# Fitting a nanobody to an esterase, side chain by side chain

The starting design is a 120-residue nanobody that sits against a helix and a neighbouring loop of an esterase from Alcaligenaceae. Every structure and binding outcome here is computed, and nothing has been measured.

The target sequence: MILYLHGFRSSSLSAKSQQLQQAMAAAGRSQELAAPDLPDDPQAAIALAMAHAKQLCPSGNMQDLTVIGSSLGGYYATWLKEELNCKAVLINPAIYAVRDLSTQLGHTTKFHSDASFSFTAASVRALASLYRPVLTNMQRYYLLACTDDEVLDWQEMTHRYDGARLTLIQGGDHAFSMFERYLPAILDFTASK

The starting nanobody: QLQLVESGGGLVQPGGSLRLSCEASGFTAGISVMGWYRQAPGKQRELVAYILDESKILYADSVKGRFTISRDNAKNTVYLQMNSLRPEDTAIYYCAKYDVIRRTGYREYWGKGTPVTVSS

Predicted complex (target, then binder):
């Protein structure tokens, strides 16, 4: 069972989400995947991610679940792995989401009372509450990162997930535009113990 | 008609208690997250609590230990027990329901709100 979590201001229509859906469909496994749209509010996003996990694994045993997360979705996937005792795949993950989103989006939010934008001071506190200072069972994590990620620092990622399975791309980008090439390795990991 | 109806709000002194209810009517069975938001005058709406089931509950830090969310699926009702109320808990309290759409996302529903005033 696989749950895909897209990044900030992305959707289920992203290239990676569509490529994963197509790969699962080609394998006859469409019923084993959820790749939903998520709300911008971090607390709503994590609550809905848990609800999708329960729909995929109705017994409540999440050991056969893998959560695949890109960027901010990787931050959520890490929280879910520690909370649900599932596996996680992290693709150019956000490590310090409070710092990263506060400096880019929180600044705009503080100066603009835009009711159309749900990212607020409460959203930042929600992100802070989702940080897991200690990670466990590192063999149940798979990190994929690019050294030329133009948004996030890959060295923070490799430090955070020390002991995880690692695919480190010399070059690449934050979008992880070579995703389709690495889908077989990701799907192999989802099938492992 | 799909409807969320809040009740149990009112005026209470600091240190007092209230029990909010939200009855969901017209909804079909399915996996959903239900919960409470609140909005004080001049402030943005903020989460209070979510419940998926009795083992998966989220609280805002500001209400942990004082508020308890619970759910009765037979009555399609969610409850918020609010103890040790403070003036900063004064707000309109909104029930929210997020229905899981298999593999694709969610549908979002809101009640009209029930006012809570905590005044010294």
């Amino acid at each position: 069972m696989i749950l895909y979590l897209h990044g900030f201001r992305s959707s289920s229509l992203s290239a990676k989400s569509q490529q994963l859906q197509q790969a699962m469909a080609a394998a006859g496994r469409s019923q084993e995947l959820a790749a939903p749209d998520l709300p911008d509010d971090p607390q709503a996003a994590i609550a809905l991610a848990m609800a999708h996990a329960k729909q995929l694994c109705p017994s409540g045993n999440m050991q056969d679940l893998t959560v695949i997360g890109s960027s901010l979705g990787g931050y959520y996937a890490t929280w879910l792995k520690e909370e649900l005792n599932c596996k996680a795949v992290l693709i150019n993950p956000a490590i310090y989401a409070v710092r990263d989103l506060s400096t880019q989006l929180g600044h705009t939010t503080k100066f603009h009372s835009d009711a159309s934008f749900s990212f607020t001071a409460a959203s930042v506190r929600a992100l802070a509450s989702l940080y897991r200072p200690v990670l466990t069972n590192m063999q149940r994590y798979y990190l994929l990162a690019c050294t030329d990620d133009e948004v996030l620092d890959w060295q923070e990622m490799t430090h955070r997930y020390d002991g995880a399975r690692l695919t480190l791309i010399q070059g690449g980008d934050h979008a992880f535009s070579m995703f389709e090439r690495y889908l077989p390795a990701i799907l192999d990991f989802t099938a492992s113990k | 008609q799909l409807q969320l109806v809040e009740s149990g709000g009112g005026l209470v002194q600091p240190g007092g208690s209230l029990r909010l209810s939200c009855e969901a009517s017209g909804f079909t069975a399915g996996i959903s997250v239900m919960g409470w938001y609140r909005q004080a005058p001049g402030k943005q709406r903020e989460l209070v609590a979510y419940i998926l089931d009795e083992s998966k509950i989220l609280y805002a830090d500001s209400v942990k230990g004082r508020f308890t969310i619970s759910r009765d699926n037979a009555k399609n009702t969610v409850y918020l027990q609010m103890n040790s109320l403070r003036p900063e808990d004064t707000a309109i309290y909104y029930c929210a329901k997020y229905d899981v759409i298999r593999r694709t996302g969610y549908r979002e529903y809101w009640g009209k709100g029930t006012p809570v005033t905590v005044s010294s």

Residues are numbered sequentially along each chain, not by an antibody scheme. The target helix, from about Q43 to Q55, meets all three of the binder's variable loops: I31 and V33 in CDR1, Y50, L52 and D53 in CDR2, and Y98 and V100 in CDR3. Further along CDR3, R102 and R103 hydrogen-bond to target Q31, while Y106 reaches the target loop at L38 and P39.

Each trial makes one or two swaps in the reference, meaning the best design so far, and is compared with it. The starting design is the first reference.

## CDR2 and the CDR3 loop

What's the verdict on L52F with G105E? Strongly unfavourable, with much weaker predicted binding. In the reference, binder L52 rests against target M50, A51 and K54, and the backbone of binder G105 hydrogen-bonds to target H52. The variant has no reliable placement on the target. A rigid ring might crowd the helix, or glutamate might not fit where glycine does, but the pair can't be separated.

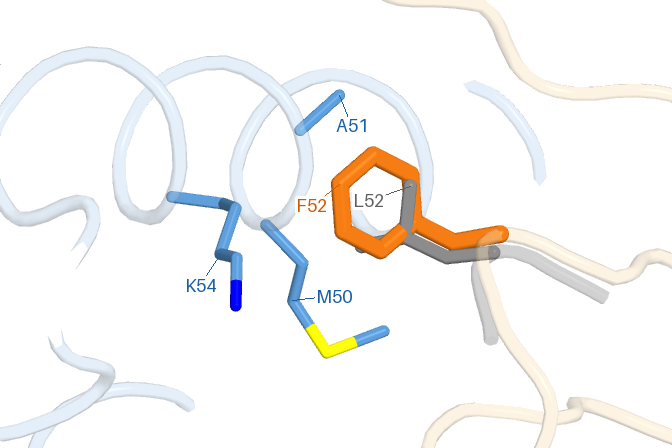
L52F beside target M50, A51 and K54, with the old side chain in gray, the new one in orange and target residues in blue. Dashes in these pictures mark polar contacts in a single prediction; the discussion ignores those that don't recur across predictions.

How does the R103L and Y106H variant stack up against the reference? Behind it on predicted binding. Binder R103 normally hydrogen-bonds to target Q31, and binder Y106 lies against target L38, P39 and L48. Leucine's side chain cannot hydrogen-bond, and histidine offers that greasy patch a smaller, more polar ring. Either could matter, though the new contacts are too uncertain to read.

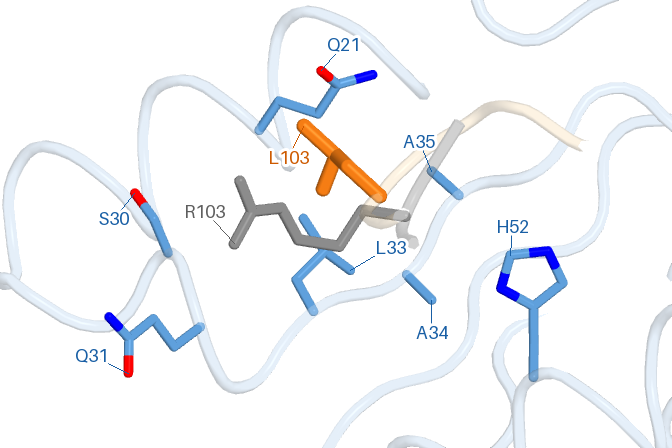
R103L, with target residues including Q31, L33, A34 and A35.

## The alanine-rich face of the helix

Is this binder improved by V33T? It appears not: predicted binding worsens sharply. Binder V33 touches target A47, and with threonine the nanobody finds no convincing position. The two side chains have nearly the same shape, with a hydroxyl replacing a methyl. The likely cost is burying that hydroxyl against an alanine side chain, which offers no hydrogen-bond partner.

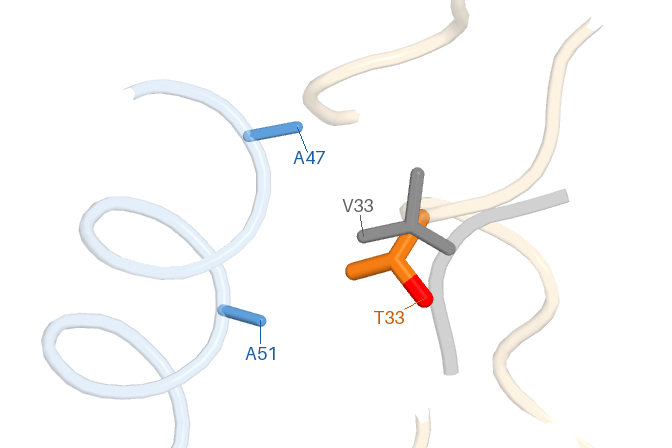
V33T next to target A47 and A51.

What's the verdict on Y98V? Unfavourable, with a large drop in predicted binding. The ring of binder Y98 covers target A44 and L48, one helical turn apart. The variant's placement is uncertain, but valine is probably too short to span that surface, however hydrophobic it is.

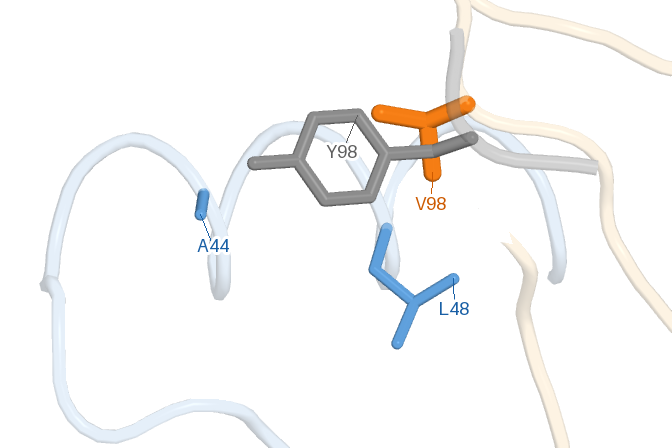
Y98V with target A44 and L48.

How does a variant carrying I31W and L52W stack up? It is predicted to fall behind the reference. Binder I31 contacts target A51, K54 and Q55, and binder L52 shares much of that patch. No dependable arrangement emerges with the tryptophans. Two large rings may be too much for one short stretch of helix, though either alone could be responsible.

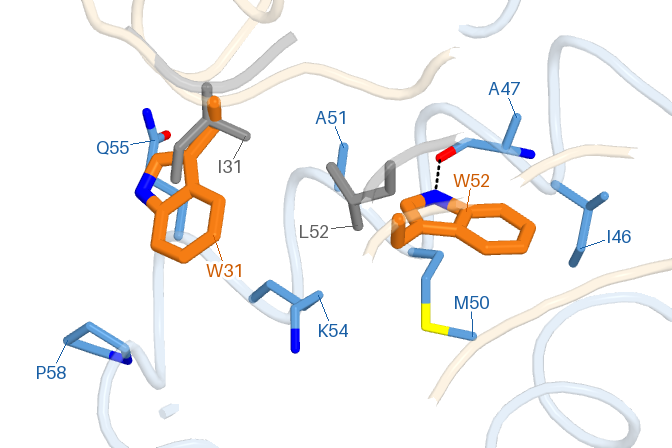
I31W and L52W along the target helix, including M50, A51, K54 and Q55.

Is the binder improved by V33L with Y98F? Apparently not, as modelled binding worsens. In the reference, these binder positions cover target A44, A47 and L48 between them. Both swaps look conservative, with leucine adding a carbon and moving the branch point, and phenylalanine dropping a hydroxyl. Yet the complex is no longer well defined, which suggests that this face needs more than just nonpolar partners.

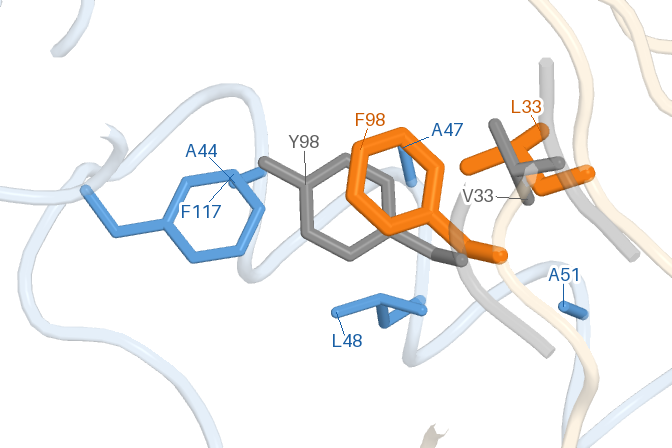
V33L and Y98F near target A44, A47, L48 and A51.

## From CDR3 back to the helix

What's the verdict on R103G? Very unfavourable: binding is predicted to be far weaker. Glycine removes the whole side chain of binder R103, a hydrogen-bonding partner of target Q31, and gives the backbone more freedom. In this CDR3 sequence, either the lost contact or a looser loop could be the cost. The modelled complex is too uncertain to say which.

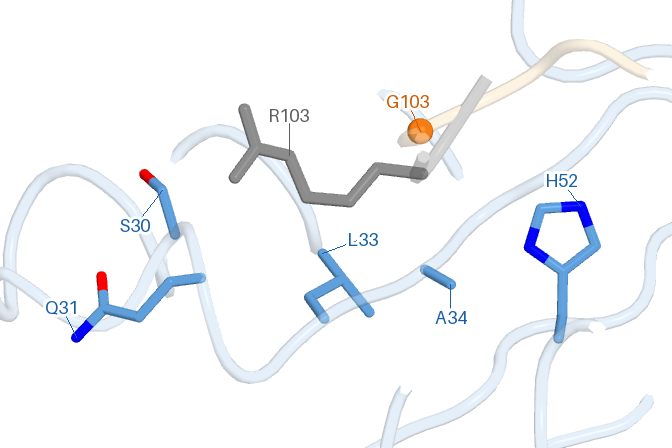
R103G with target S30, Q31, L33, A34 and H52.

How does I31H with Y98G compare with the reference? Far behind it in the prediction, and without a trustworthy binding geometry. Histidine brings a polar ring to the binder position facing target A51, K54 and Q55, while glycine removes the ring that covers target A44 and L48. Since Y98V alone does badly, losing the tyrosine may be explanation enough, and histidine's share is unknown.

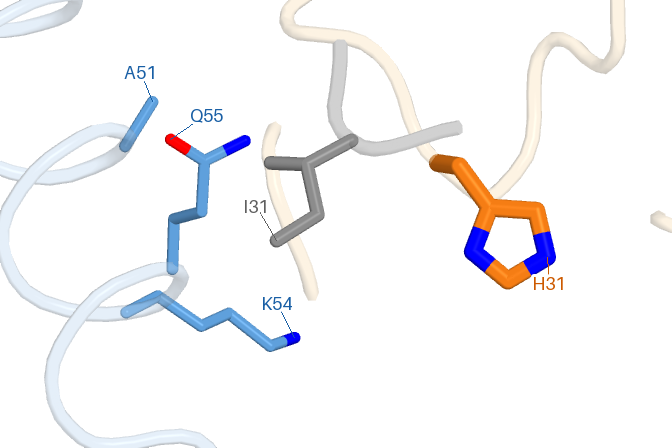
I31H, with the variant laid onto the earlier design's pose, beside target A51, K54 and Q55.

Do L52Q and D53Y improve the binder? It appears not, with computed binding falling steeply. Binder L52 supplies a nonpolar surface for target M50 and A51, and binder D53 forms a salt bridge with target K54. The swaps make the first polar and strip the second of its charge. Both are plausible losses, but the variant cannot be placed well enough to check.

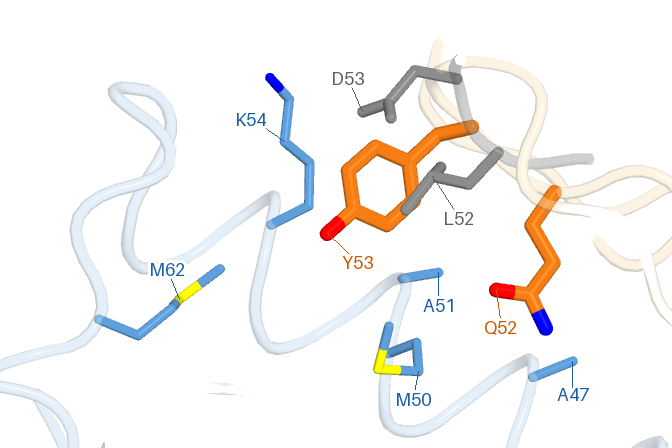
L52Q and D53Y, with target residues including M50, A51 and K54.

What's the verdict on L52V alone? Unfavourable, with weaker predicted binding. Valine keeps the binder position hydrophobic but is shorter and branches closer to the backbone. Its contacts are unresolved, though it may fall short of target M50, A51 and K54. Together with the paired swaps at this position, the result suggests that leucine's shape suits the site.

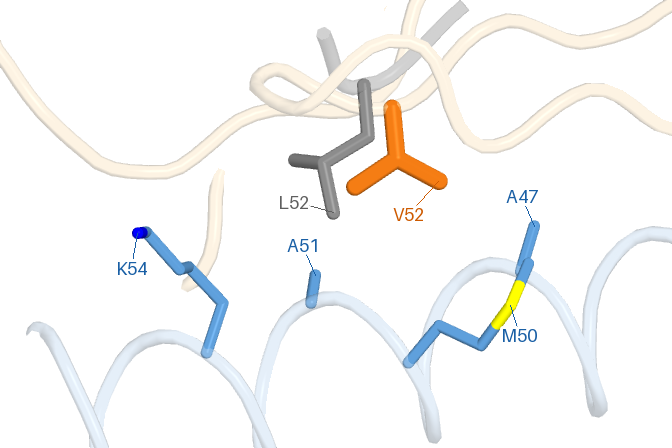
L52V facing target A47, M50, A51 and K54.

How does V33P stack up against the reference? Far behind on predicted binding, with no clear docking position. Proline is nonpolar, but it restricts the backbone and lacks an amide hydrogen, so it may distort the segment that holds binder V33 against target A47. The threonine and proline results suggest that both polarity and backbone shape matter here.

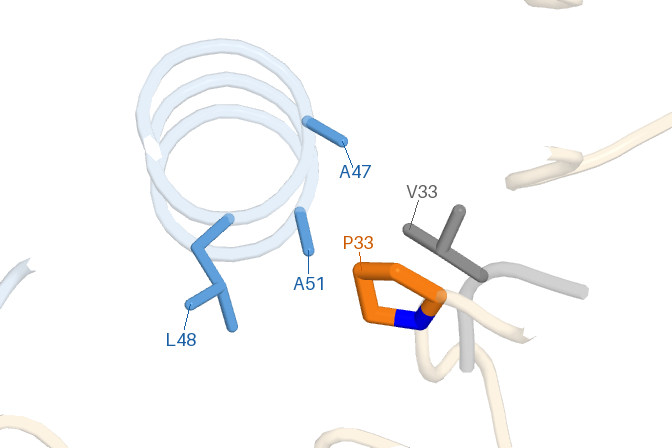
V33P near target A47, L48 and A51.

## The tip of CDR3 and the flanks of the helix

Is the binder improved by R102P together with R103G? It appears not: predicted binding is about the same, so the starting design remains the reference. Both binder arginines give up their hydrogen bonds to target Q31. However, P102 keeps the contact with target Q55, and G103 makes a backbone-to-backbone hydrogen bond with target A35.

R103G alone is very costly, so its neighbour makes the difference. Proline may restrain the loop in a shape that lets its backbone pair with the target's, making up for what the arginine provides.

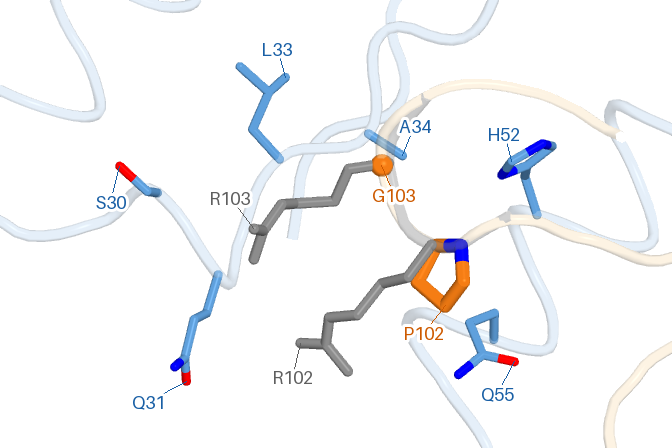
R102P and R103G, with target residues including Q31, L33, A34 and Q55.

What's the verdict on K56F? Strongly favourable: predicted binding improves greatly, and this variant becomes the reference. Binder K56 leans on target L84, whereas F56 settles against target I46, A47, M50 and W79. That patch is hydrophobic, and an aromatic ring can probably bury it far better than a flexible, charged lysine.

Other contacts shift too. Binder S55 gains a hydrogen bond to target K54, and binder Y106 now touches target D37. A salt bridge between binder E46 and target R125 disappears, apparently an affordable loss.

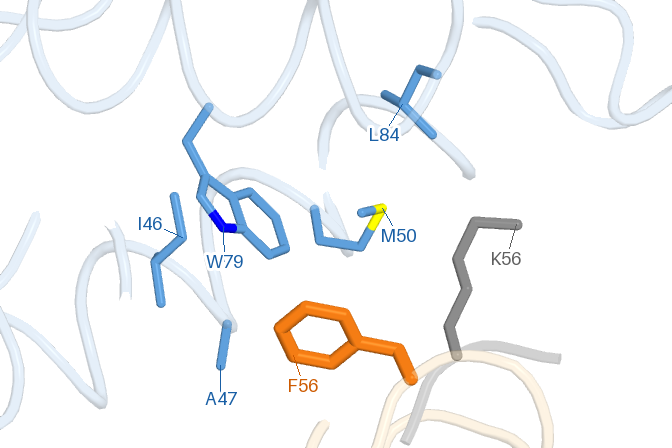
K56F among target I46, A47, M50, W79 and L84.

How does adding I31L and R102P stack up against this new reference? Ahead of it on predicted binding, so both swaps are carried forward with K56F. Binder L31 touches target A51 and Q55, just as I31 does in the K56F design, and binder P102 takes over the arginine's contact with target Q55. Binder V100 loses its contact with target A51. These contacts don't explain the gain. A stiffer CDR3 is one possibility, but neither swap is tested alone.

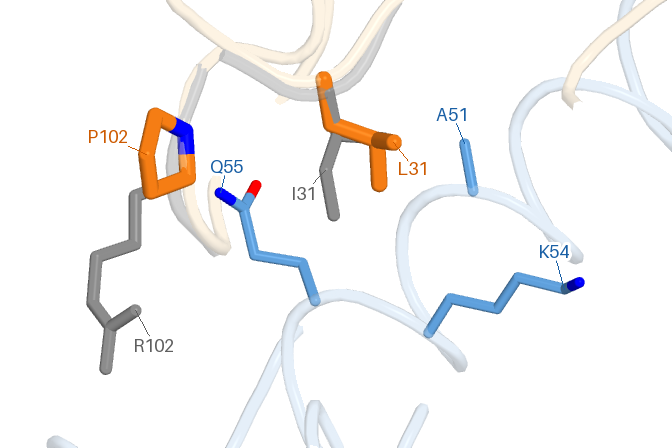
I31L and R102P beside target A51, K54 and Q55.

Is this binder improved by I101S? It appears not: binding is predicted to be much worse, and the reference keeps its isoleucine. Binder I101 only grazes target H52, and serine makes no consistent target contact. The losses turn up elsewhere in CDR3, where binder P102, R103 and Y106 lose their packing against target Q55, Q31 and L38, respectively. Isoleucine may therefore brace the loop so that its neighbours can reach the target.

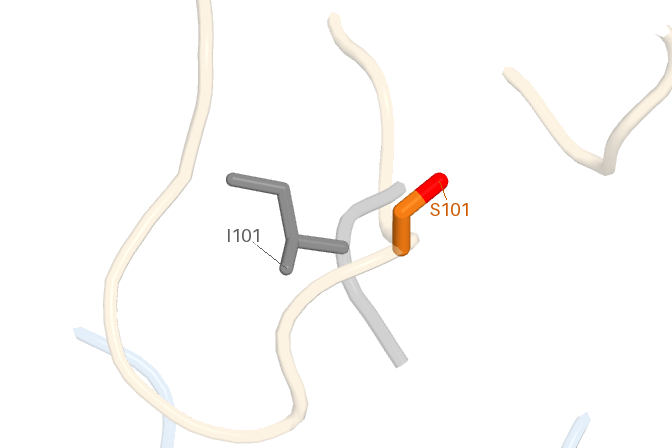
I101S in the binder, with no target residue close enough to be drawn.

## The whole interface

The best design of the series carries I31L, K56F and R102P. It ranks far above the start in predicted binding, and its interface is modelled with confidence.

Its sequence: QLQLVESGGGLVQPGGSLRLSCEASGFTAGLSVMGWYRQAPGKQRELVAYILDESFILYADSVKGRFTISRDNAKNTVYLQMNSLRPEDTAIYYCAKYDVIPRTGYREYWGKGTPVTVSS

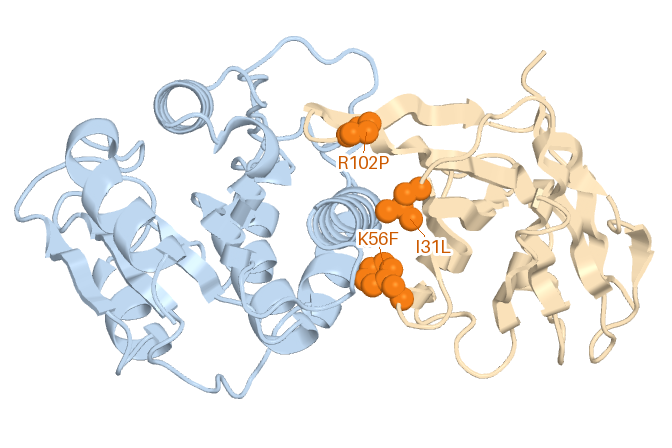
The final complex, with the target in pale blue, the binder in pale orange and the side chains changed by I31L, K56F and R102P as orange spheres.

Along the target helix, the predictions favour closely fitted, largely nonpolar surfaces: binder V33 on target A47, L52 on target M50 and A51, and the Y98 ring across target A44 and L48. The clearest single gain comes from an aromatic ring at binder position 56, against target A47, M50 and W79. Binder Y50 and L31 extend the packing, while D53 and S55 give target K54 polar partners.

Along the target loop, the favoured design pairs backbone with backbone, binder R103 with target A35 and binder T104 with target D37, while Y106 covers target L38 and P39. CDR3 seems to need support for this shape, plausibly from the hydrophobic I101 and the proline at 102.

The predictions argue against threonine or proline at binder position 33, shorter side chains at 52 or 98, serine at 101, and glycine at 103 without proline beside it. Bulky rings at 31 and 52 also fare poorly, though they appear only in paired swaps. Overall, they favour keeping the snug fit on the helix, covering the hydrophobic patch beside it and preserving the shape of CDR3.